# Side-chain swaps in a minibinder against a DUF302 domain-containing protein

The binder covered a largely helical surface of a DUF302 domain-containing protein from Sulfolobaceae, where nonpolar side chains lay among lysines, glutamates and other polar residues.

Target sequence: MHIVKCKFSFNECEEKIKNEIKRLNAILFTEIDHKKNAEEVGLELNKCKVLYFGNPKVGTILMQKKIEISYDLPLRVSIWEKDGETYIAYKLPSEIAKEYSIESEVLKKMDEFIQTIISSVT

Starting binder sequence: NEADAAQVDFARLVLLLALIEEAEERIDEGDEEAREILEPLEEEYYDAEERFEEYRRRRREEAEEEAAEQ

Computed backbone of the complex, before any changes:
């Protein structure tokens, strides 16, 4: 798992990541707002959100090789605020796929996809 | 900040690469006819990859310029 500092505020970082996902012709499947969920049960949490995204064609190719990888798909990034800074956590597709013994050049290209998104905000 | 995105068909890149891998496996298994399938796939893949790498370079430059302006 990689953790990097975003060079923008939380709100700007989130928006730029969503825009880059769209520019790469990918789909934002869902987002989970952990701070909002915490507030709904009366608890405090700094800003924290997880974005789930990818492309169904790409995910299907991996699951055709090994269906068990469905447990770790779609790709996701976690964005959180700590001590006035914004951080992003993610895993590389190639790192995820090692657990499933998948070796494919597809994984290297998928790594480039997420790295393109991350580099746009770091 | 730019709302419009240059369309980059990343799913097509991945699909082409998967098809290339399948053709290569067939060749390794002795199916020499797969070489005829492989050549046009590689040609299309390298063209698309060049455009994707150009996109990545431009987006990095644009992101650096945007950060410098803030």
């Amino acid at each position: 798992m990689h953790i990097v500092k975003c060079k923008f505020s939380f709100n700007e970082c989130e928006e730029k990541i969503k825009n880059e996902i769209k520019r790469l012709n990918a789909i934002l499947f869902t987002e989970i707002d952990h701070k909002k969920n915490a507030e709904e049960v009366g608890l405090e949490l700094n800003k924290c959100k997880v974005l789930y995204f990818g492309n169904p064609k790409v995910g299907t190719i991996l699951m055709q090789k090994k269906i068990e990888i469905s447990y770790d798909l779609p790709l996701r990034v976690s964005i959180w605020e700590k001590d006035g800074e914004t951080y992003i956590a993610y895993k590389l597709p190639s790192e995820i796929a090692k657990e499933y013994s998948i070796e494919s050049e597809v994984l290297k290209k998928m790594d480039e996809f997420i790295q393109t998104i991350i580099s746009s905000v770091t | 900040n730019e709302a419009d995105a240059a369309q980059v068909d990343f799913a097509r890149l991945v699909l082409l690469l998967a098809l290339i891998e399948e053709a290569e496996e067939r060749i390794d298994e002795g199916d020499e006819e797969a070489r005829e399938i492989l050549e046009p796939l590689e040609e299309e893949y390298y063209d698309a990859e060049e455009r994707f790498e150009e996109y990545r370079r431009r987006r990095r430059e644009e992101a650096e310029e945007e950060a410098a302006e803030q």

The 70-residue minibinder met this surface with two helices. On the first, Phe10 and Val14 rested against a patch that included target Val58, Val106, Met110 and Phe113. On the second, Glu49, Arg56, Arg59 and Glu66 formed salt bridges with target Lys109, Glu112, Glu20 and Lys16, respectively.

All structures and binding effects described here were inferred by computation, not observed experimentally. Each step was made on, and compared with, the working design, meaning the best design up to that point.

## 1. A63Y

The swap A63Y, in the second helix, left predicted binding essentially unchanged and was not kept. Binder Ala63 had touched target Ser120; tyrosine preserved that contact, reached Ser119 and hydrogen-bonded to Glu20. Elsewhere, binder Tyr45 lost its hydrogen bond to target Lys109, which may have offset the gain.

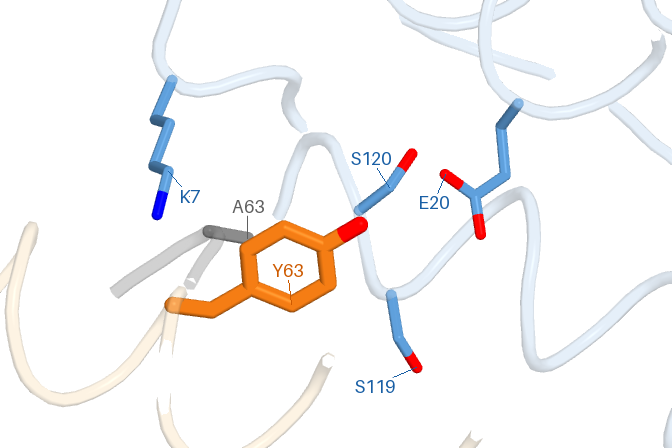
The A63Y site with target Lys7, Glu20, Ser119 and Ser120 in blue, the old side chain in gray and the new one in orange. In every panel, a dashed line is a polar contact in that particular model; only those that persist from model to model count as bonds in the text.

## 2. A5K

In the binder's N-terminal loop, A5K was predicted to be harmless but of no benefit, and was set aside. Alanine had leaned on target Arg23, whereas lysine found no lasting partner, suggesting that this small contact mattered little.

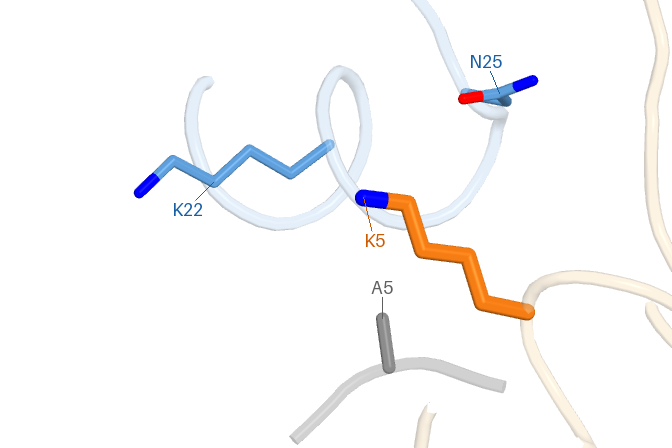
The A5K site with target Lys22 and Asn25, the old binder superimposed on the new pose.

## 3. E2T

E2T, in the same loop, ranked about level with the working design and was not adopted. Neither glutamate nor threonine engaged the target steadily. The hydrogen bond from binder Arg56 to target Thr116 and the salt bridge from binder Glu66 to target Lys16 disappeared without evident cost.

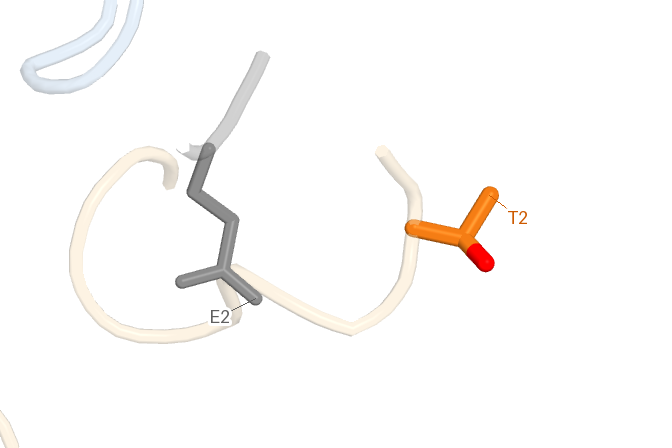
The E2T site, with no target residue near enough to draw.

## 4. A6L

Another loop swap, A6L, made no appreciable difference to the ranking, so the starting design remained in place. Leucine, like alanine, had no stable contact with the target. Binder Phe52 gained a contact with target Glu112, while binder Glu66 lost its salt bridge to target Lys16.

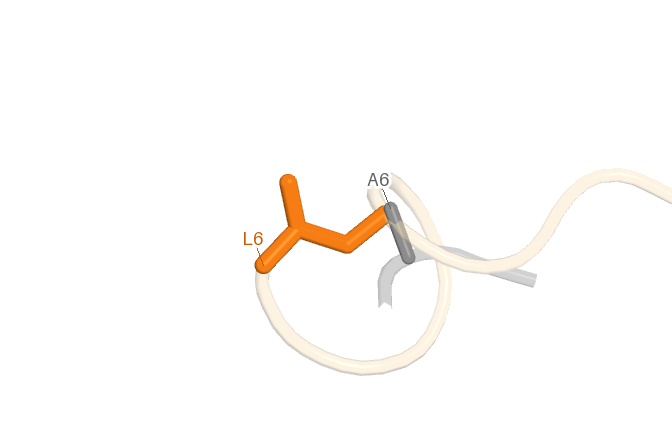
The A6L site, with no target residue within drawing range.

## 5. D9L

Predicted binding was greatly reduced by D9L, just before the first helix, and the swap was discarded. Binder Asp9 had only grazed target Asn25, yet the leucine variant could not be placed reliably on the target. Aspartate often caps the start of a helix, so the loss may have been one of local structure.

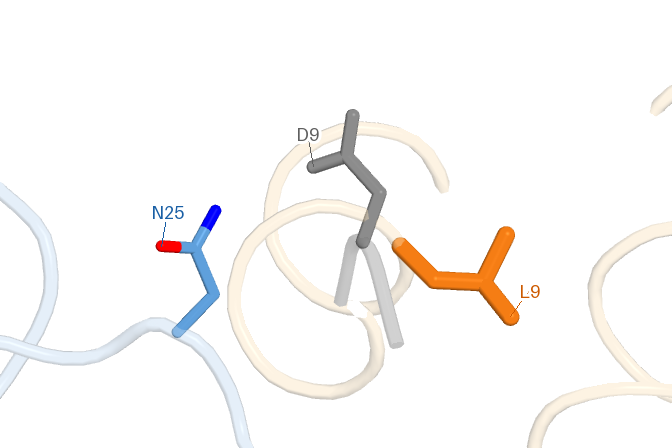
The D9L variant superimposed on the earlier design's pose, with target Asn25.

## 6. A5H, A18D and A63V

Together, A5H, A18D and A63V ranked higher, and all three entered the working design. In the first helix, Asp18 retained alanine's contact with target Ile61 and added a salt bridge to target Lys65. Binder His5 gave up the loop's alanine contact with target Arg23, and binder Val63 sat against target Ser120 as alanine had. The new charge pair offered a plausible explanation, but none of these swaps was tested alone.

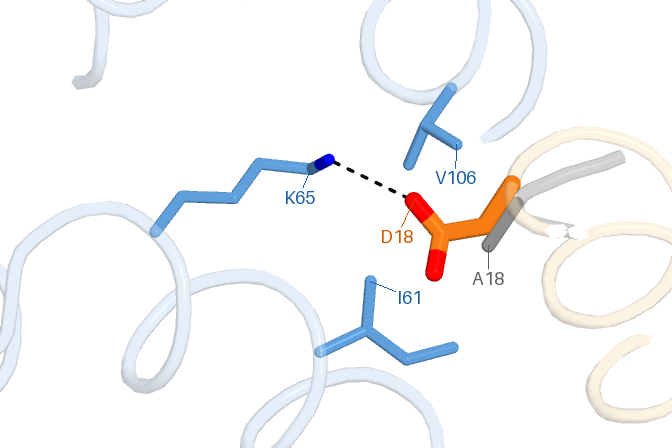
The A18D site with target Ile61, Lys65 and Val106.

## 7. D4W, V14L and Q70D

The combination of D4W, V14L and Q70D was inferior by the score and was dropped. In the first helix, Leu14 kept valine's contacts with target Val58 and Val106 and extended to Lys109 and Met110. Its neighbours shifted: binder Phe10 left target Val58, and binder Ala11 moved from target Lys57 to Asn55. In the binder's terminal loops, position 4 stayed unengaged, and Asp70 lost glutamine's faint contact with target Phe8. Leucine may have crowded the patch, although its effect could not be separated from the others.

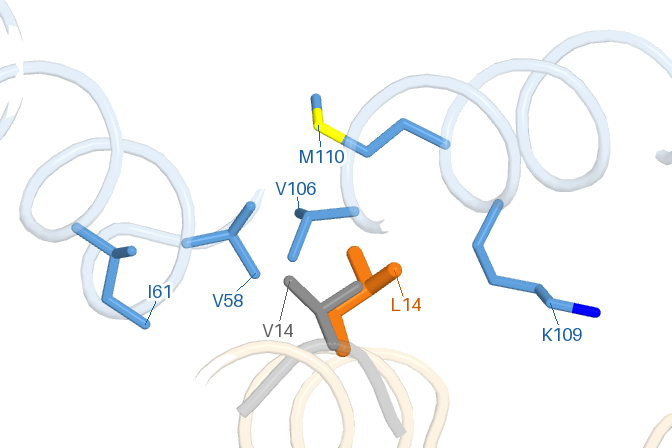
The V14L site with target Val58, Ile61, Val106, Lys109 and Met110.

## 8. L13G

L13G, in the first helix, was predicted to be very harmful and was rejected. Leucine had only brushed target Lys109; glycine made no steady contact, and binder Phe10 lost touch with target Val58. These changes seemed small for so large a penalty, which more probably reflected glycine's tendency to destabilize helices.

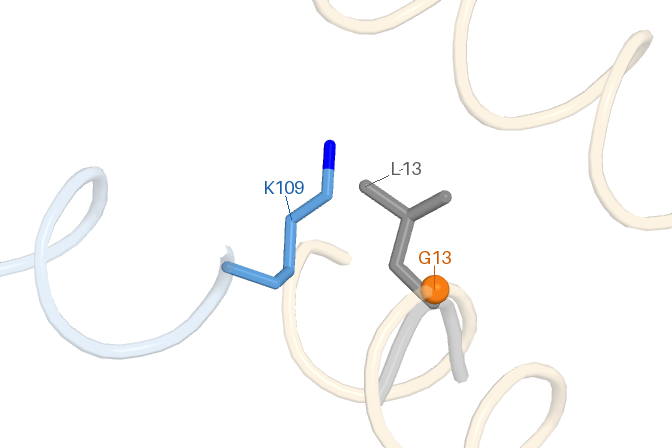
The L13G site with target Lys109.

## 9. A67L

Predicted binding improved with A67L, near the end of the second helix, and the swap was carried forward. Where alanine had scarcely reached target Lys7, leucine lay against both Lys7 and Phe8. A larger nonpolar group probably suited the aromatic ring and the lysine's hydrocarbon stem. Binder Phe10 again parted from target Val58, so that contact appeared dispensable.

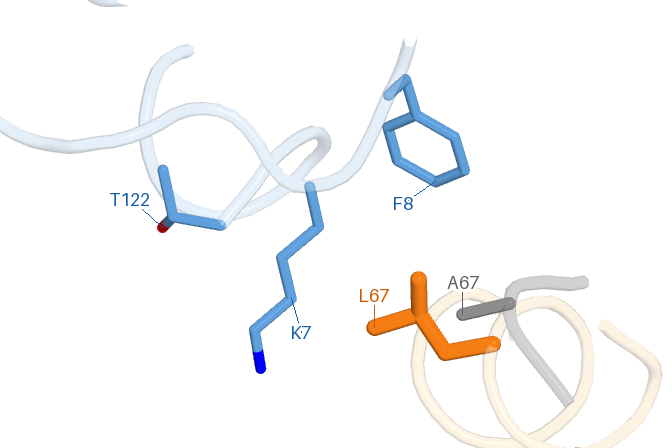
The A67L site with target Lys7, Phe8 and Thr122.

## 10. V63M

One helical turn earlier, V63M ranked lower, and valine stayed. Both side chains contacted target Ser120, but with methionine, binder Arg60 lost its hydrogen bond to the backbone of target Ser119. Binder Leu17 and Arg56 also drew away from target Glu105 and Glu112, respectively. Since tyrosine had been tolerated here in the starting design, bulk alone seemed a less likely cause than these indirect losses.

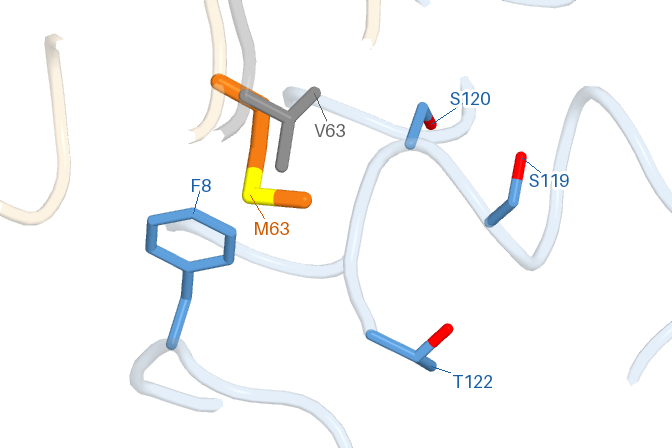
The V63M site with target Phe8, Ser119, Ser120 and Thr122.

## 11. L15V

The first-helix swap L15V was superior by the score and joined the working design. Leucine had rested on target Ile61, whereas valine only skimmed Ile61 and Lys57. The gains lay in the binder's N-terminal loop: Ala3 met target Asn19, Ala6 met target Asn25, and Gln7 formed a backbone-to-backbone hydrogen bond with target Arg23. The shorter side chain may have let the loop settle, outweighing contacts lost by binder Ala11 and Arg56.

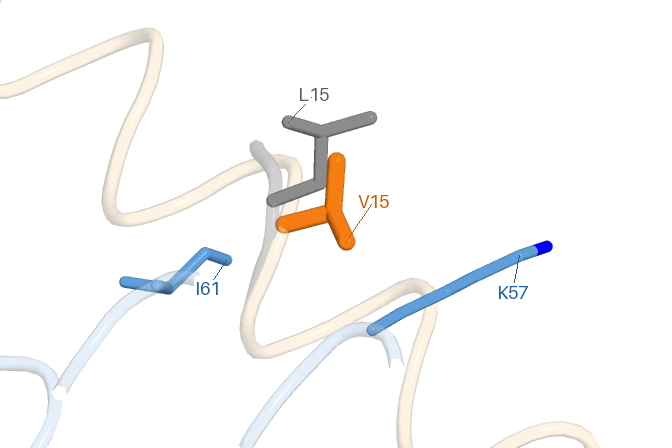
The L15V site with target Lys57 and Ile61.

## 12. R59L

R59L, in the second helix, reduced predicted binding and was not retained. Arginine had formed a salt bridge with target Glu20, despite lying near the like-charged target Arg23. Leucine touched target Glu20 and Ser120 but could not pair charges. The loop contacts gained in step 11 also vanished, and a new salt bridge between binder Glu62 and target Arg23 apparently failed to compensate.

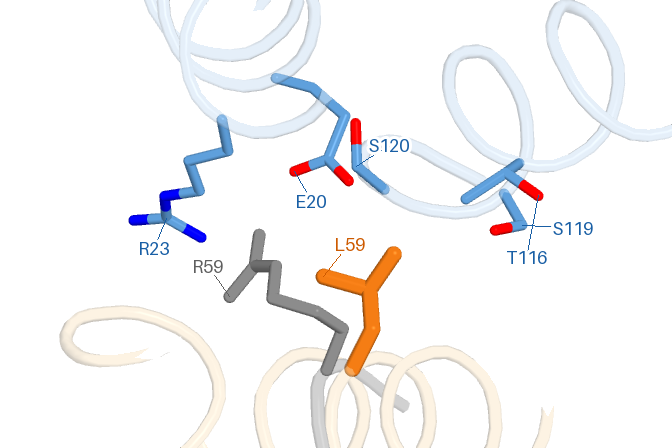
The R59L site with target Glu20, Arg23, Thr116, Ser119 and Ser120.

## 13. Q7K

With the loop swap Q7K the design ranked far lower, so glutamine was kept. Binder Gln7 had lain against target Arg23 and bonded to its backbone; the lysine variant yielded no dependable bound arrangement. Because lysine has the same backbone groups, the side chain was the likelier cause, perhaps through repulsion from target Lys22 and Arg23.

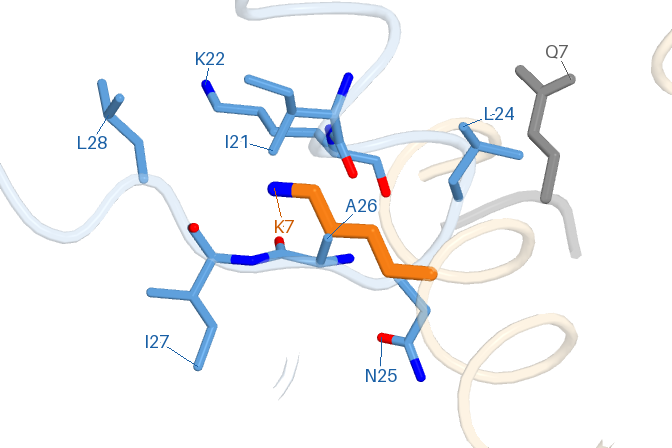
The Q7K variant superimposed on the earlier design's pose, with target Ile21, Lys22, Leu24, Asn25, Ala26, Ile27 and Leu28.

## 14. R12K

Predicted binding was about the same after R12K, in the first helix, and the working design stood. Neither residue held a contact with the target, and the positive charge was conserved. A new hydrogen bond from binder Gln70 to the backbone of target Lys7 brought no clear advantage.

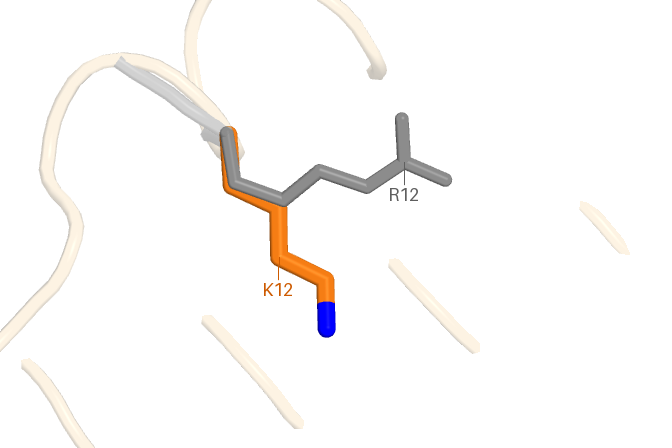
The R12K site, with no target residue close enough to show.

## 15. E53Q

In the second helix, E53Q was equivalent by the score and was not taken up. Glutamate had lacked a steady partner, while neutral glutamine hydrogen-bonded to target Glu112, and binder Arg56 regained target Glu112 and Thr116. Losses elsewhere, including binder Val8's contact with target Leu24 and binder Tyr45's hydrogen bond to target Lys109, may have cancelled these gains.

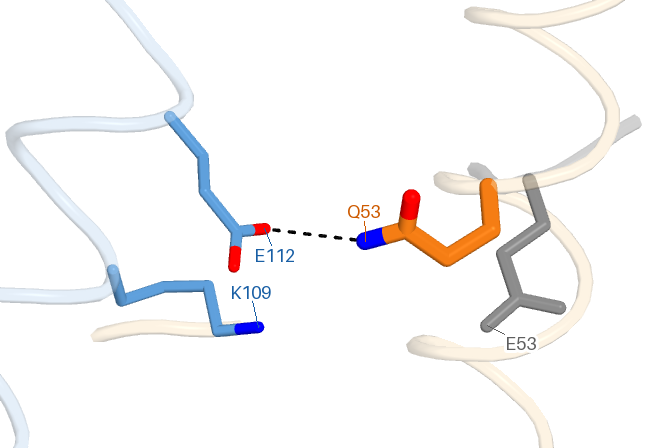
The E53Q site with target Lys109 and Glu112.

## 16. R58A

R58A, also in the second helix, was predicted to be harmful and was left out. Neither side chain contacted the target steadily, yet binder Ala3, Ala6 and Gln7 lost the interactions gained in step 11. Arg58 may have supported the binder's own conformation, but its contacts gave no direct explanation.

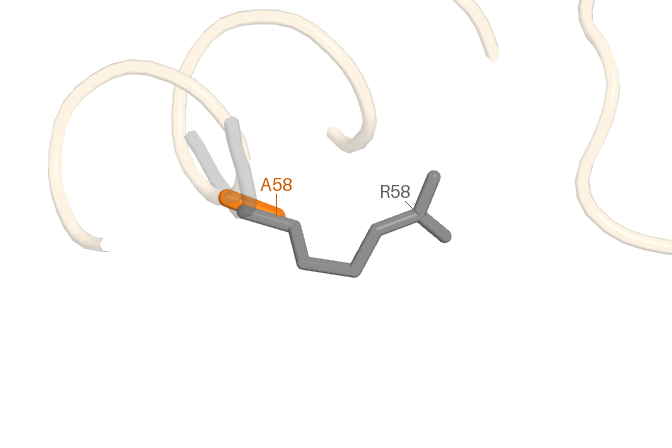
The R58A site, with no target residue near enough to include.

## The final design and the target's preferences

The best design overall was that of step 11, which carried A5H, L15V, A18D, A63V and A67L. It ranked far higher than the start, and its interface was predicted with confidence.

Final binder sequence: NEADHAQVDFARLVVLLDLIEEAEERIDEGDEEAREILEPLEEEYYDAEERFEEYRRRRREEVEEELAEQ

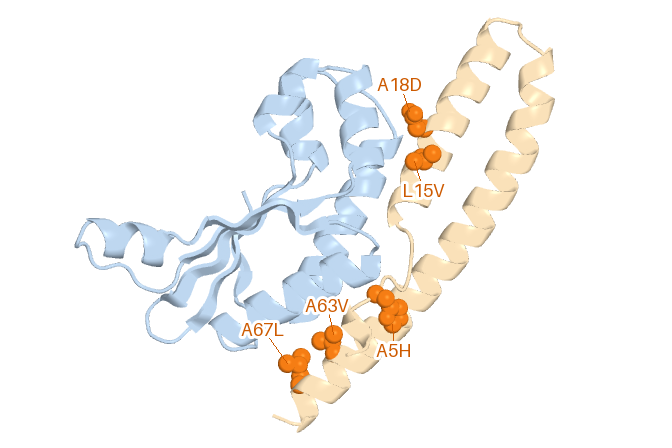
The whole final complex, with the target pale blue, the binder pale orange and the side chains that differ from the start as orange spheres.

The predictions favored a nonpolar centre, with binder Phe10, Val14 and Leu17 covering the region of target Val58, Val106, Lys109 and Phe113. Around it, binder Asp18, Glu49 and Glu66 offered negative charges to target Lys65, Lys109 and Lys16, and binder Arg59 paired with target Glu20. Binder Glu21, Tyr45, Tyr55 and Arg60 added hydrogen bonds, although most of these interface positions were never varied alone.

Single swaps favored leucine at binder position 67, against target Lys7 and Phe8, and the compact valine at position 15, with the N-terminal loop lying along target Arg23 to Asn25. They also favored keeping polar Gln7 and Asp9 in that loop over lysine and leucine, respectively. In the binder's helices, the predictions argued against glycine at 13, methionine at 63, alanine at 58 and leucine at 59, even where the original side chain had little contact with the target.